# Designing a minibinder against a type I restriction endonuclease

A lone tryptophan in a loop marks the binding site on this target, a type I restriction endonuclease from Alphaproteobacteria (possibly one domain of it). The site also includes a β-strand and neighbouring helices. All structures and outcomes here are computed predictions, untested by experiment.

Target sequence: MSTGKDHTSPDATYPLARPGNYTGFSEALVENAAIDLMKDLGWRFEDPVMIAPDGPQRRRVSNTEVILQGLLEEAAQRLNPHIPDEALRSALKRVQVSETPSLIEENRRIHRFLVDGIDVEYRRPDGTIKGDKVRLIDFANPSNNDLMVTHQFTVVEGGHNRRPDVVAFVNGLPLVVIELKNAASENAT

Starting 65-residue binder: MFLDDLLGSLKKISDDKGILTIYDSEKKEYVEVEVKLDKFNEEFNYVITFKFNGYEVTIYEFIKD

The predicted pose of the binder on its target:
């Protein structure tokens, strides 16, 4: 396989840049280990500095966005080659634009889209209208999905900053979140 | 199980337990860690909890199939 996948000897001995508190030092080591594991499983790591809104390979225009639209559009085209781009983009707007004020109701709505597909209609060359479903994730064959992992992914929602420790994207969708908590501080309130 | 295929290292033992194979950078080897599985979270479809190198690690999956 790829020569870049030899993670049996990562840079674990590499000094971390956050001095002062060994908890912060240990946290960075665990994040690196999680990223290395994901890379061994076939997930592509992308550097948070490069993909940030101000980065040279940006994946989003602002920290208020959690969906990586370019990756999602590429996946929609790949998984639905028989559906015209116009119909695909219409379907994707329904995923990207919030339709309810409730987080739980939005999660349920998006989940149904991902599992059941998104209903669309489009005109065939003979003038007839075809109903179809847009698939955004290949559950039967996971290797058809784009799998990307990053860390230090800042999200601004309602004026509040959130930064999950590690976020993994399936086709540009943030479907896996990894949180780290110091086990010794579990009883601190 | 969608998360099992995506992570590729999780082996389910029972409804609430599994084995996750993870790289331990301090030992420079892959180790198996027993994990707790929680399936009935309204906000998340699957929650995996384990301890690793002094941290409690929680992995949330938003989609279950």
């Amino acid at each position: 396989m790829s020569t870049g996948k030899d993670h049996t000897s990562p840079d674990a001995t590499y000094p971390l840049a956050r001095p002062g508190n060994y908890t912060g030092f240990s946290e960075a080591l665990v994040e690196n280990a999680a990223i290395d594991l994901m890379k061994d499983l076939g997930w592509r790591f992308e550097d948070p500095v490069m993909i940030a809104p101000d980065g040279p390979q940006r994946r989003r225009v602002s920290n208020t966005e959690v969906i990586l639209q370019g990756l999602l559009e590429e996946a929609a085209q790949r998984l639905n080659p028989h559906i015209p781009d116009e119909a695909l983009r219409s379907a994707l707007k329904r995923v990207q634009v919030s339709e309810t004020p409730s987080l739980i109701e939005e999660n349920r709505r998006i989940h149904r889209f991902l599992v059941d597909g998104i209903d669309v209609e489009y005109r065939r060359p003979d003038g007839t209208i075809k109903g179809d479903k847009v698939r955004l994730i290949d559950f039967a064959n996971p290797s058809n999905n784009d799998l990307m992992v990053t860390h230090q992914f800042t999200v601004v929602e309602g004026g509040h900053n959130r930064r999950p420790d590690v976020v993994a994207f399936v086709n540009g969708l943030p479907l896996v979140v990894i949180e780290l908590k110091n086990a010794a501080s579990e009883n601190a309130t | 199980m969608f998360l099992d295929d995506l992570l590729g290292s999780l082996k389910k033992i029972s409804d609430d337990k599994g084995i996750l194979t993870i790289y331990d950078s301090e030992k420079k080897e892959y180790v198996e860690v027993e994990v707790k599985l929680d399936k009935f979270n309204e906000e998340f479809n699957y929650v995996i909890t384990f301890k690793f190198n002094g941290y409690e690690v929680t992995i949330y999956e938003f989609i279950k199939d």

Binder residues 54 to 62, mostly in strand 5, form backbone hydrogen bonds with the target from Ala183 to Leu175, while binder helix 1 meets target Trp43. Each design modifies the parent sequence, the best so far. Residues belong to the binder unless marked as the target's.

## Ser9 to Trp, Ile59 to Val, Tyr60 to His, Lys64 to Ser

In strand 5, Ile59 contacts target Ile178, and Tyr60 meets target Val177 and Glu179. In the loops, Ser9 has no stable partner and Lys64 grazes target His111. The binder with these replacements is predicted to roughly match the parent sequence, which stays.

The pose shifts, Trp9 reaches target Leu41, and Ser64's backbone bonds to target His111. Val59 and His60 keep the old contacts, suggesting some tolerance for smaller side chains.

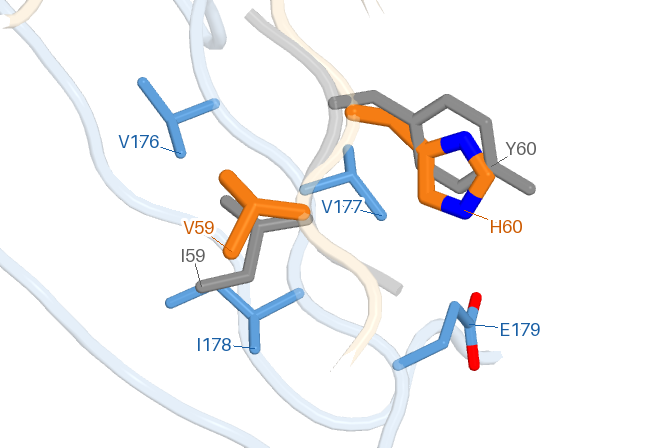
Tyr60 to His and Ile59 to Val beside target Val176 to Glu179, with old side chains gray, new ones orange and target residues blue. Here and below, any dashes link polar atoms that lie close in one sampled model; the text goes by what most predictions agree on, which may be fewer bonds.

## Asp5 to Phe, Glu56 to Met

Asp5 in helix 1 rests against target Pro142. Glu56 pairs with target Lys181's backbone, near the like-charged target Glu186. Versus the parent sequence, this variant is predicted to be the weaker binder.

It cannot be placed reliably, so neither loss of an acidic residue can be singled out.

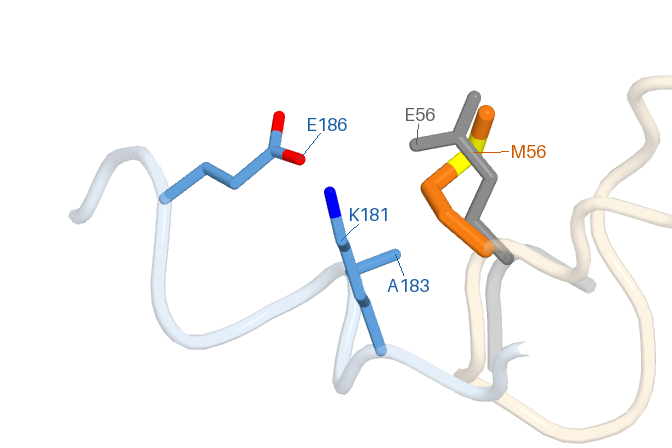
Glu56 to Met near target Lys181, Ala183 and Glu186.

## Glu26 to Arg, Tyr30 to Gln, Glu56 to Pro, Phe62 to Leu

Glu26 (loop) and Tyr30 (strand 3) lack stable contacts, while Glu56 and Phe62 pair with target Lys181 and Leu175. For predicted binding, these replacements are detrimental.

No dependable pose emerges. Proline lacks an amide hydrogen and may disrupt strand pairing, though its effect is not isolated.

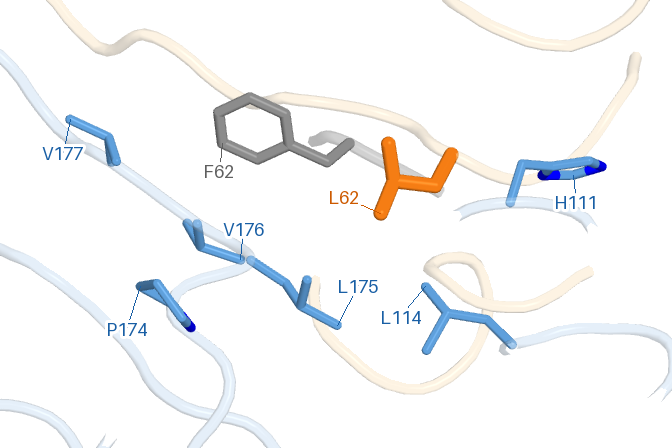
Phe62 to Leu near target Leu175 and Val177.

## Phe2 to Gln, Leu6 to Phe, Tyr23 to Ile, Tyr55 to Phe

In helix 1, Phe2 meets target Ile137 and Phe139, and Leu6 meets target Trp43 and Leu147. Tyr23 (strand 2) brushes target Leu37, and Tyr55 contacts target Val30. After these replacements, the binder is predicted to bind more loosely.

Its placement is uncertain. Polar glutamine may suit Phe2's hydrophobic patch poorly.

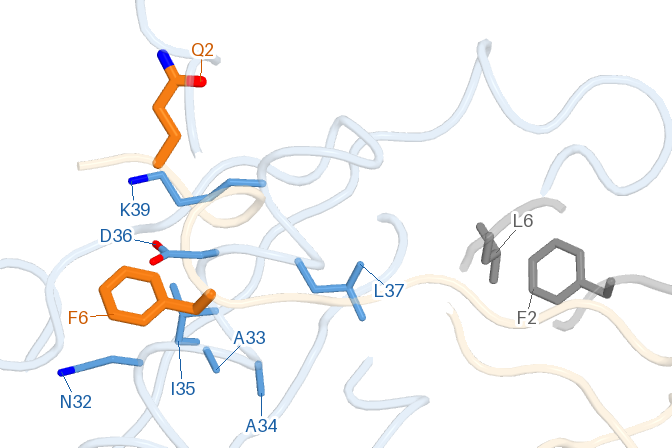
Leu6 to Phe and Phe2 to Gln, overlaid on the parent's pose, with target residues including Ala33 and Leu37.

## Thr21 to Lys, Val57 to Phe

Thr21 in strand 2 has no stable partner, and Val57 in strand 5 touches target Leu180. This variant's predicted binding is stronger, and it becomes the parent sequence.

Phe57 keeps that contact and reaches target Ala33, Ala34 and Leu37, while Lys21 only skims target Leu41. The pose shifts, bringing Leu7 and Phe50 into the interface. Broader hydrophobic packing plausibly explains the pair's gain.

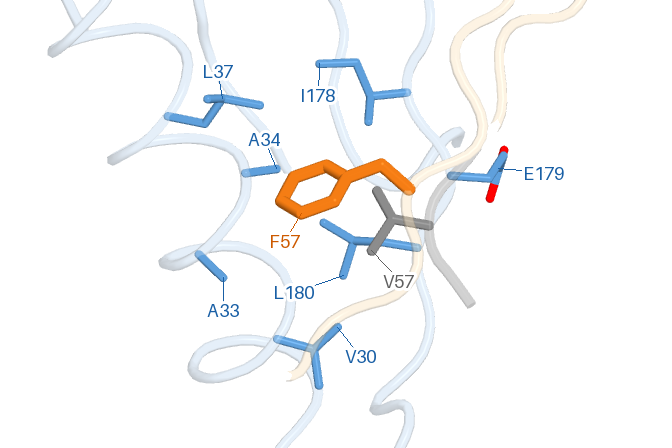
Val57 to Phe among target Ala33, Ala34, Leu37 and Leu180.

## Ile22 to Val, Tyr55 to Trp, Tyr60 to Gln, Phe62 to Tyr

Ile22 (strand 2) contacts target Leu37, and Tyr55 meets target Val30, Ala33 and Asn182. Tyr60 and Phe62 flank target Val177. The binder with these replacements is predicted to underperform the parent sequence.

With several packing residues altered and no reliable pose, the cause is unclear.

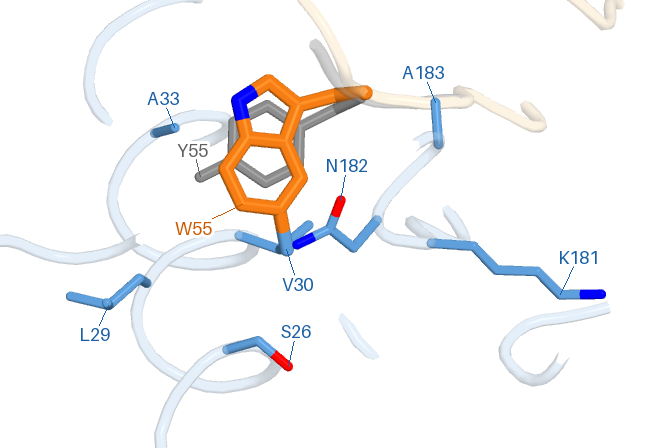
Tyr55 to Trp near target Val30, Ala33 and Asn182.

## Glu43 to Asn, Lys51 to Glu, Glu56 to Asp, Phe57 to Val

Glu43 (loop) and Lys51 (strand 4) lack stable partners. Glu56 pairs with target Lys181, and Phe57 bridges the target's helix and strand. Versus the parent sequence, this variant is expected to be the weaker binder.

In a shifted pose, Asn43 meets target Ile104 and Asp56 adds target Ala183, but Val57 retains only target Leu180. Lost packing here and at Leu6 and Leu7 may contribute, as may the replacements at 43 and 51.

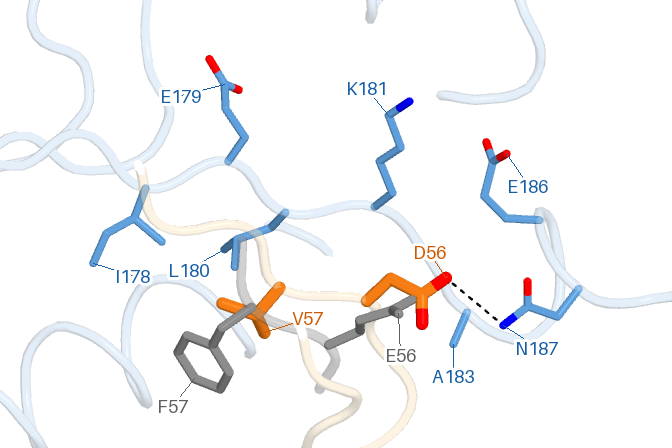
Glu56 to Asp and Phe57 to Val beside target Leu180, Lys181 and Ala183.

## Ile22 to Met, Tyr23 to His

In strand 2, Ile22 lies against target Leu37 and Tyr23 grazes target Asp40. For modelled binding, the pair is detrimental.

Met22 keeps its partner and His23 settles against target Asp40, so the contacts do not explain the loss.

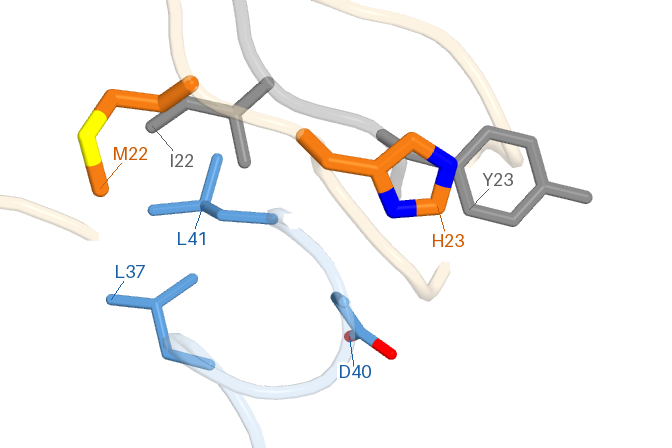
Tyr23 to His and Ile22 to Met beside target Leu37, Asp40 and Leu41.

## Leu7 to Tyr, Ile63 to Val

Both sit in loops, Leu7 against target Leu41 and Trp43, and Ile63 against target His111 and Leu175. After these replacements, the binder is expected to bind more loosely.

Tyr7 trades target Trp43 for target Gly42 and Leu147, and Val63 trades target His111 for target Leu114 and Phe139. The new contacts may not compensate for the old.

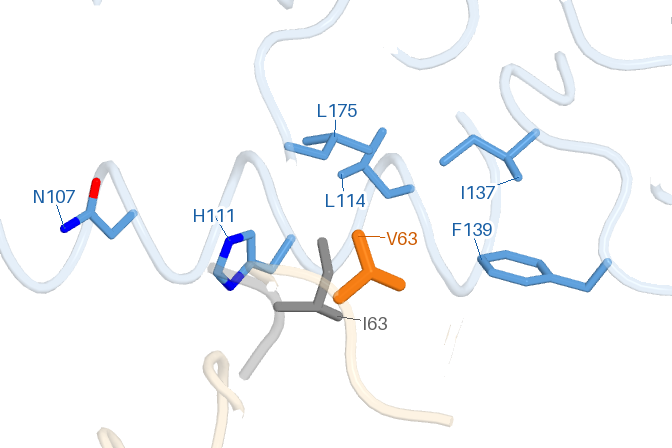
Ile63 to Val among target His111, Leu114, Phe139 and Leu175.

## Gly8 to Glu, Asp16 to Lys, Phe44 to Leu, Lys64 to Phe

Of these loop residues, only Lys64 engages steadily, bonding through its backbone to target His111 near the like-charged target Arg108. This variant's predicted binding is far weaker than that of the parent sequence.

The pose is unresolved. Losing a flexible glycine could strain its loop, but that is conjecture.

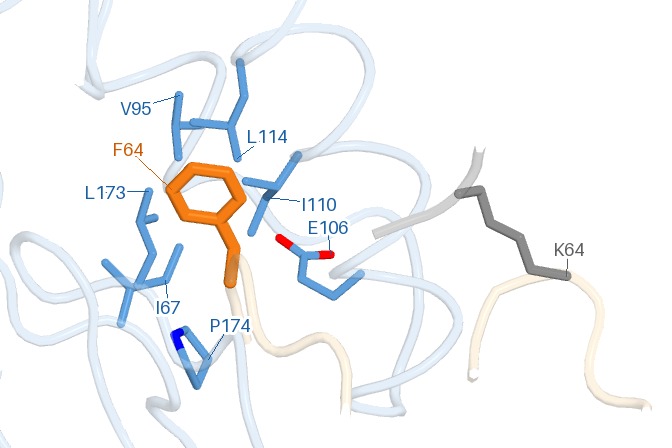
Lys64 to Phe, overlaid on the parent's pose, with target Ile110, Leu114 and Pro174.

## Ile22 to Leu, Lys64 to Ile

Ile22 touches target Leu37, and Lys64 bonds to target His111. The binder with both replacements is expected to roughly match the parent sequence, which stays.

Leu22 adds target Leu41 and Phe44 reaches target Arg108, while Ile64 disengages and some packing elsewhere disappears. Gains and losses may cancel.

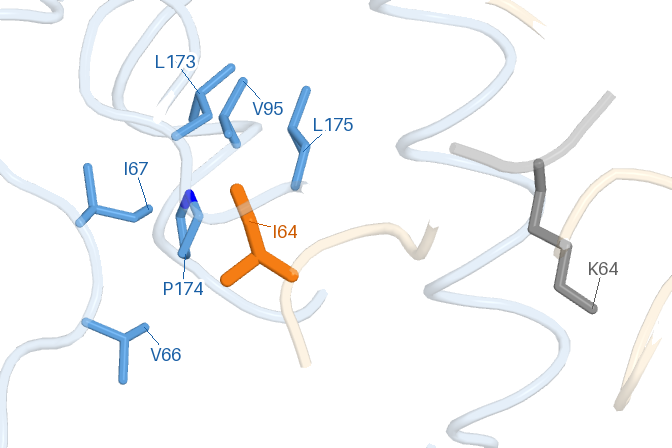
Lys64 to Ile, with the parent overlaid on the new pose, near target Leu173, Pro174 and Leu175.

## Tyr60 to Asn, Glu61 to Asp

In strand 5, Tyr60 covers target Val177 and Glu179, and Glu61 brushes target Leu175. Versus the parent sequence, this variant is predicted to be a far weaker binder.

No trustworthy pose results. Asparagine and aspartate are poor strand formers and together may undermine the pairing.

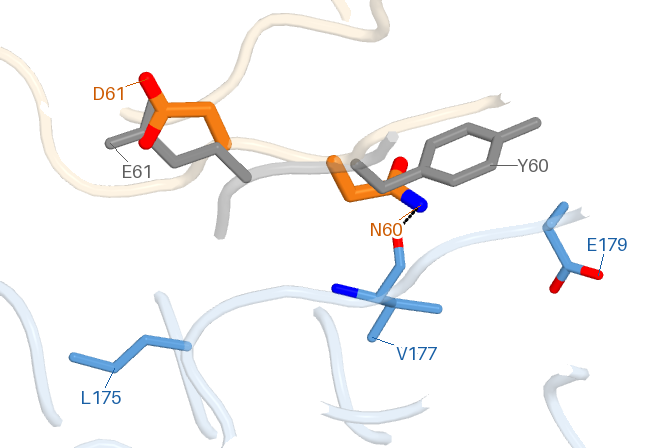
Tyr60 to Asn and Glu61 to Asp opposite target Leu175, Val177 and Glu179.

## Glu42 to Asp, Glu56 to Asp, Phe57 to Val, Glu61 to Phe

Loop residue Glu42 has no stable partner. Glu56 pairs with target Lys181, Phe57 spans target Leu37 and Leu180, and Glu61 skims target Leu175. For predicted binding, these replacements are beneficial, and all carry forward.

The pose shifts. Asp42 forms a salt bridge with target Arg108, and Phe61 lies against target Val176. Asp56 keeps its pairing, while Val57 again loses the target helix. Since those two also appear in a design predicted to be weaker, Asp42 and Phe61 are the likelier contributors.

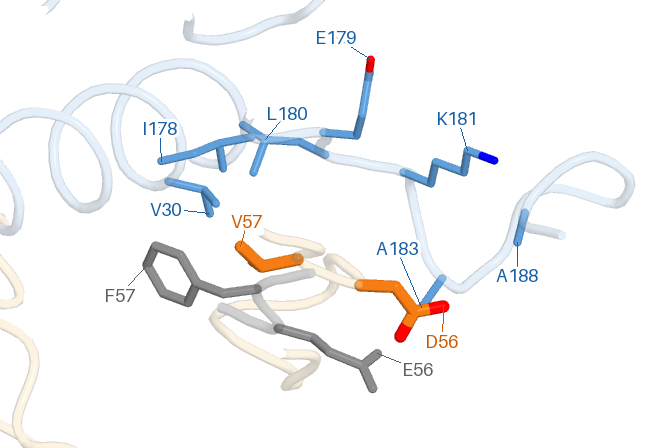
Phe57 to Val and Glu56 to Asp near target Val30, Leu180 and Lys181.

## Gly54 to Met, Asp56 to Thr, Ile59 to Met, Phe62 to Ile

These residues meet target Ala183, Lys181, Ile178 and Leu175 respectively, with Phe62 also covering target Val177. After the replacements, the binder is predicted to bind more loosely.

Backbone pairing survives a pose shift, and Thr56 bonds to target Glu186, but Ile62 loses target Val177. That loss, or a less flexible loop at 54, may be responsible.

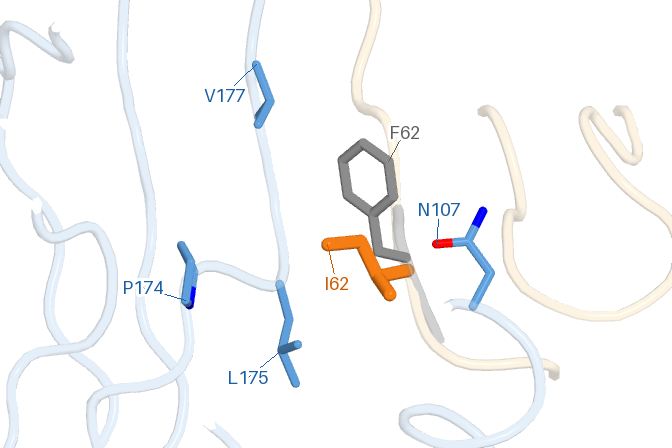
Phe62 to Ile beside target Leu175 and Val177.

## Asn53 to His, Lys64 to Ile

From their loops, Asn53 grazes target Val30 and Lys64 brushes target His111 and Val115. This variant's predicted binding is stronger, making it the parent sequence.

His53 rests against target Leu29, Ile22 gains target Ala33, and Ile64 only skims target His111. His53 seems the likelier contributor, since the earlier design containing Ile64 shows no gain.

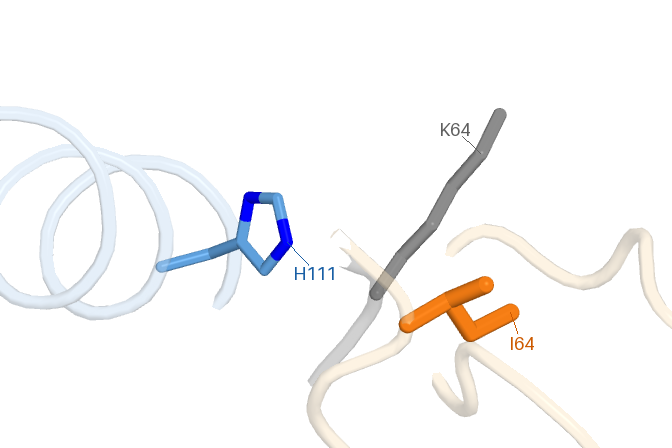
Lys64 to Ile beside target His111.

## Leu20 to Phe, Asp56 to Glu, Val57 to Leu, Ile63 to Tyr

Leu20 (strand 2), Asp56 and Val57 meet target Leu37, Lys181 and Leu180 respectively. Ile63 sits among target His111, Leu114, Phe139 and Leu175. The binder with these replacements is predicted to outbind the parent sequence, and all are kept.

Tyr63 gives up target Phe139 but adds target Ile110 and a hydrogen bond to target Asn107. Leu57 gains target Val30, while Phe20 and Glu56 keep the old partners. Larger side chains probably fill the site better.

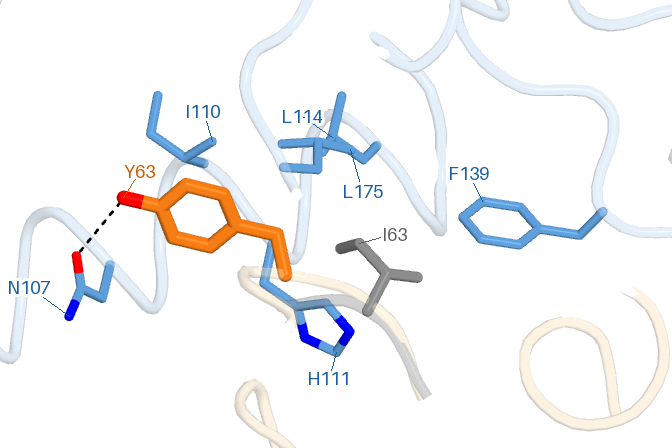
Ile63 to Tyr among target Asn107, Ile110, His111 and Leu114.

## What this target wants

That last design is the best overall, with predicted binding far stronger than at the start.

Final sequence: MFLDDLLGSLKKISDDKGIFKIYDSEKKEYVEVEVKLDKFNDEFNYVITFKFHGYELTIYFFYID

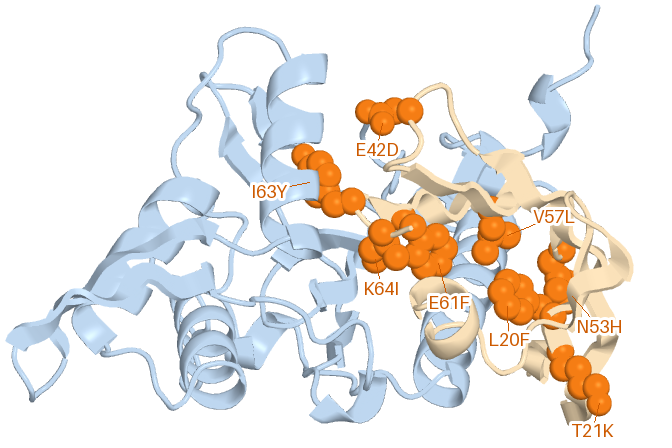
The final complex, with the target pale blue, the binder pale orange and side chains that differ from the start as orange spheres.

The predictions favor a binder whose positions 54, 56, 58, 60 and 62 pair with the target's backbone from Ala183 to Leu175. Along that strand, they favor aromatics at 55 and 60 to 62, and hydrophobic residues at 57 and 59. The best size at 57 appears to depend on context, and either acidic residue is tolerated at 56.

Around the strand, favored designs place Phe2 and Leu6 on the target's Trp43 and Phe139 patch, hydrophobic residues 20 and 22 on target Leu37, and His53 on target Leu29. Tyr63 engages target Asn107, and Asp42 can meet target Arg108, although that salt bridge is not among the final contacts. Every gain comes from combined replacements, so individual preferences remain inferences.

The predictions argue against poor strand formers, such as proline at 56 or asparagine and aspartate at 60 and 61. Designs that replace Phe2, Gly54, Tyr55 or Phe62 are also predicted to fare worse, though those replacements always come alongside other changes.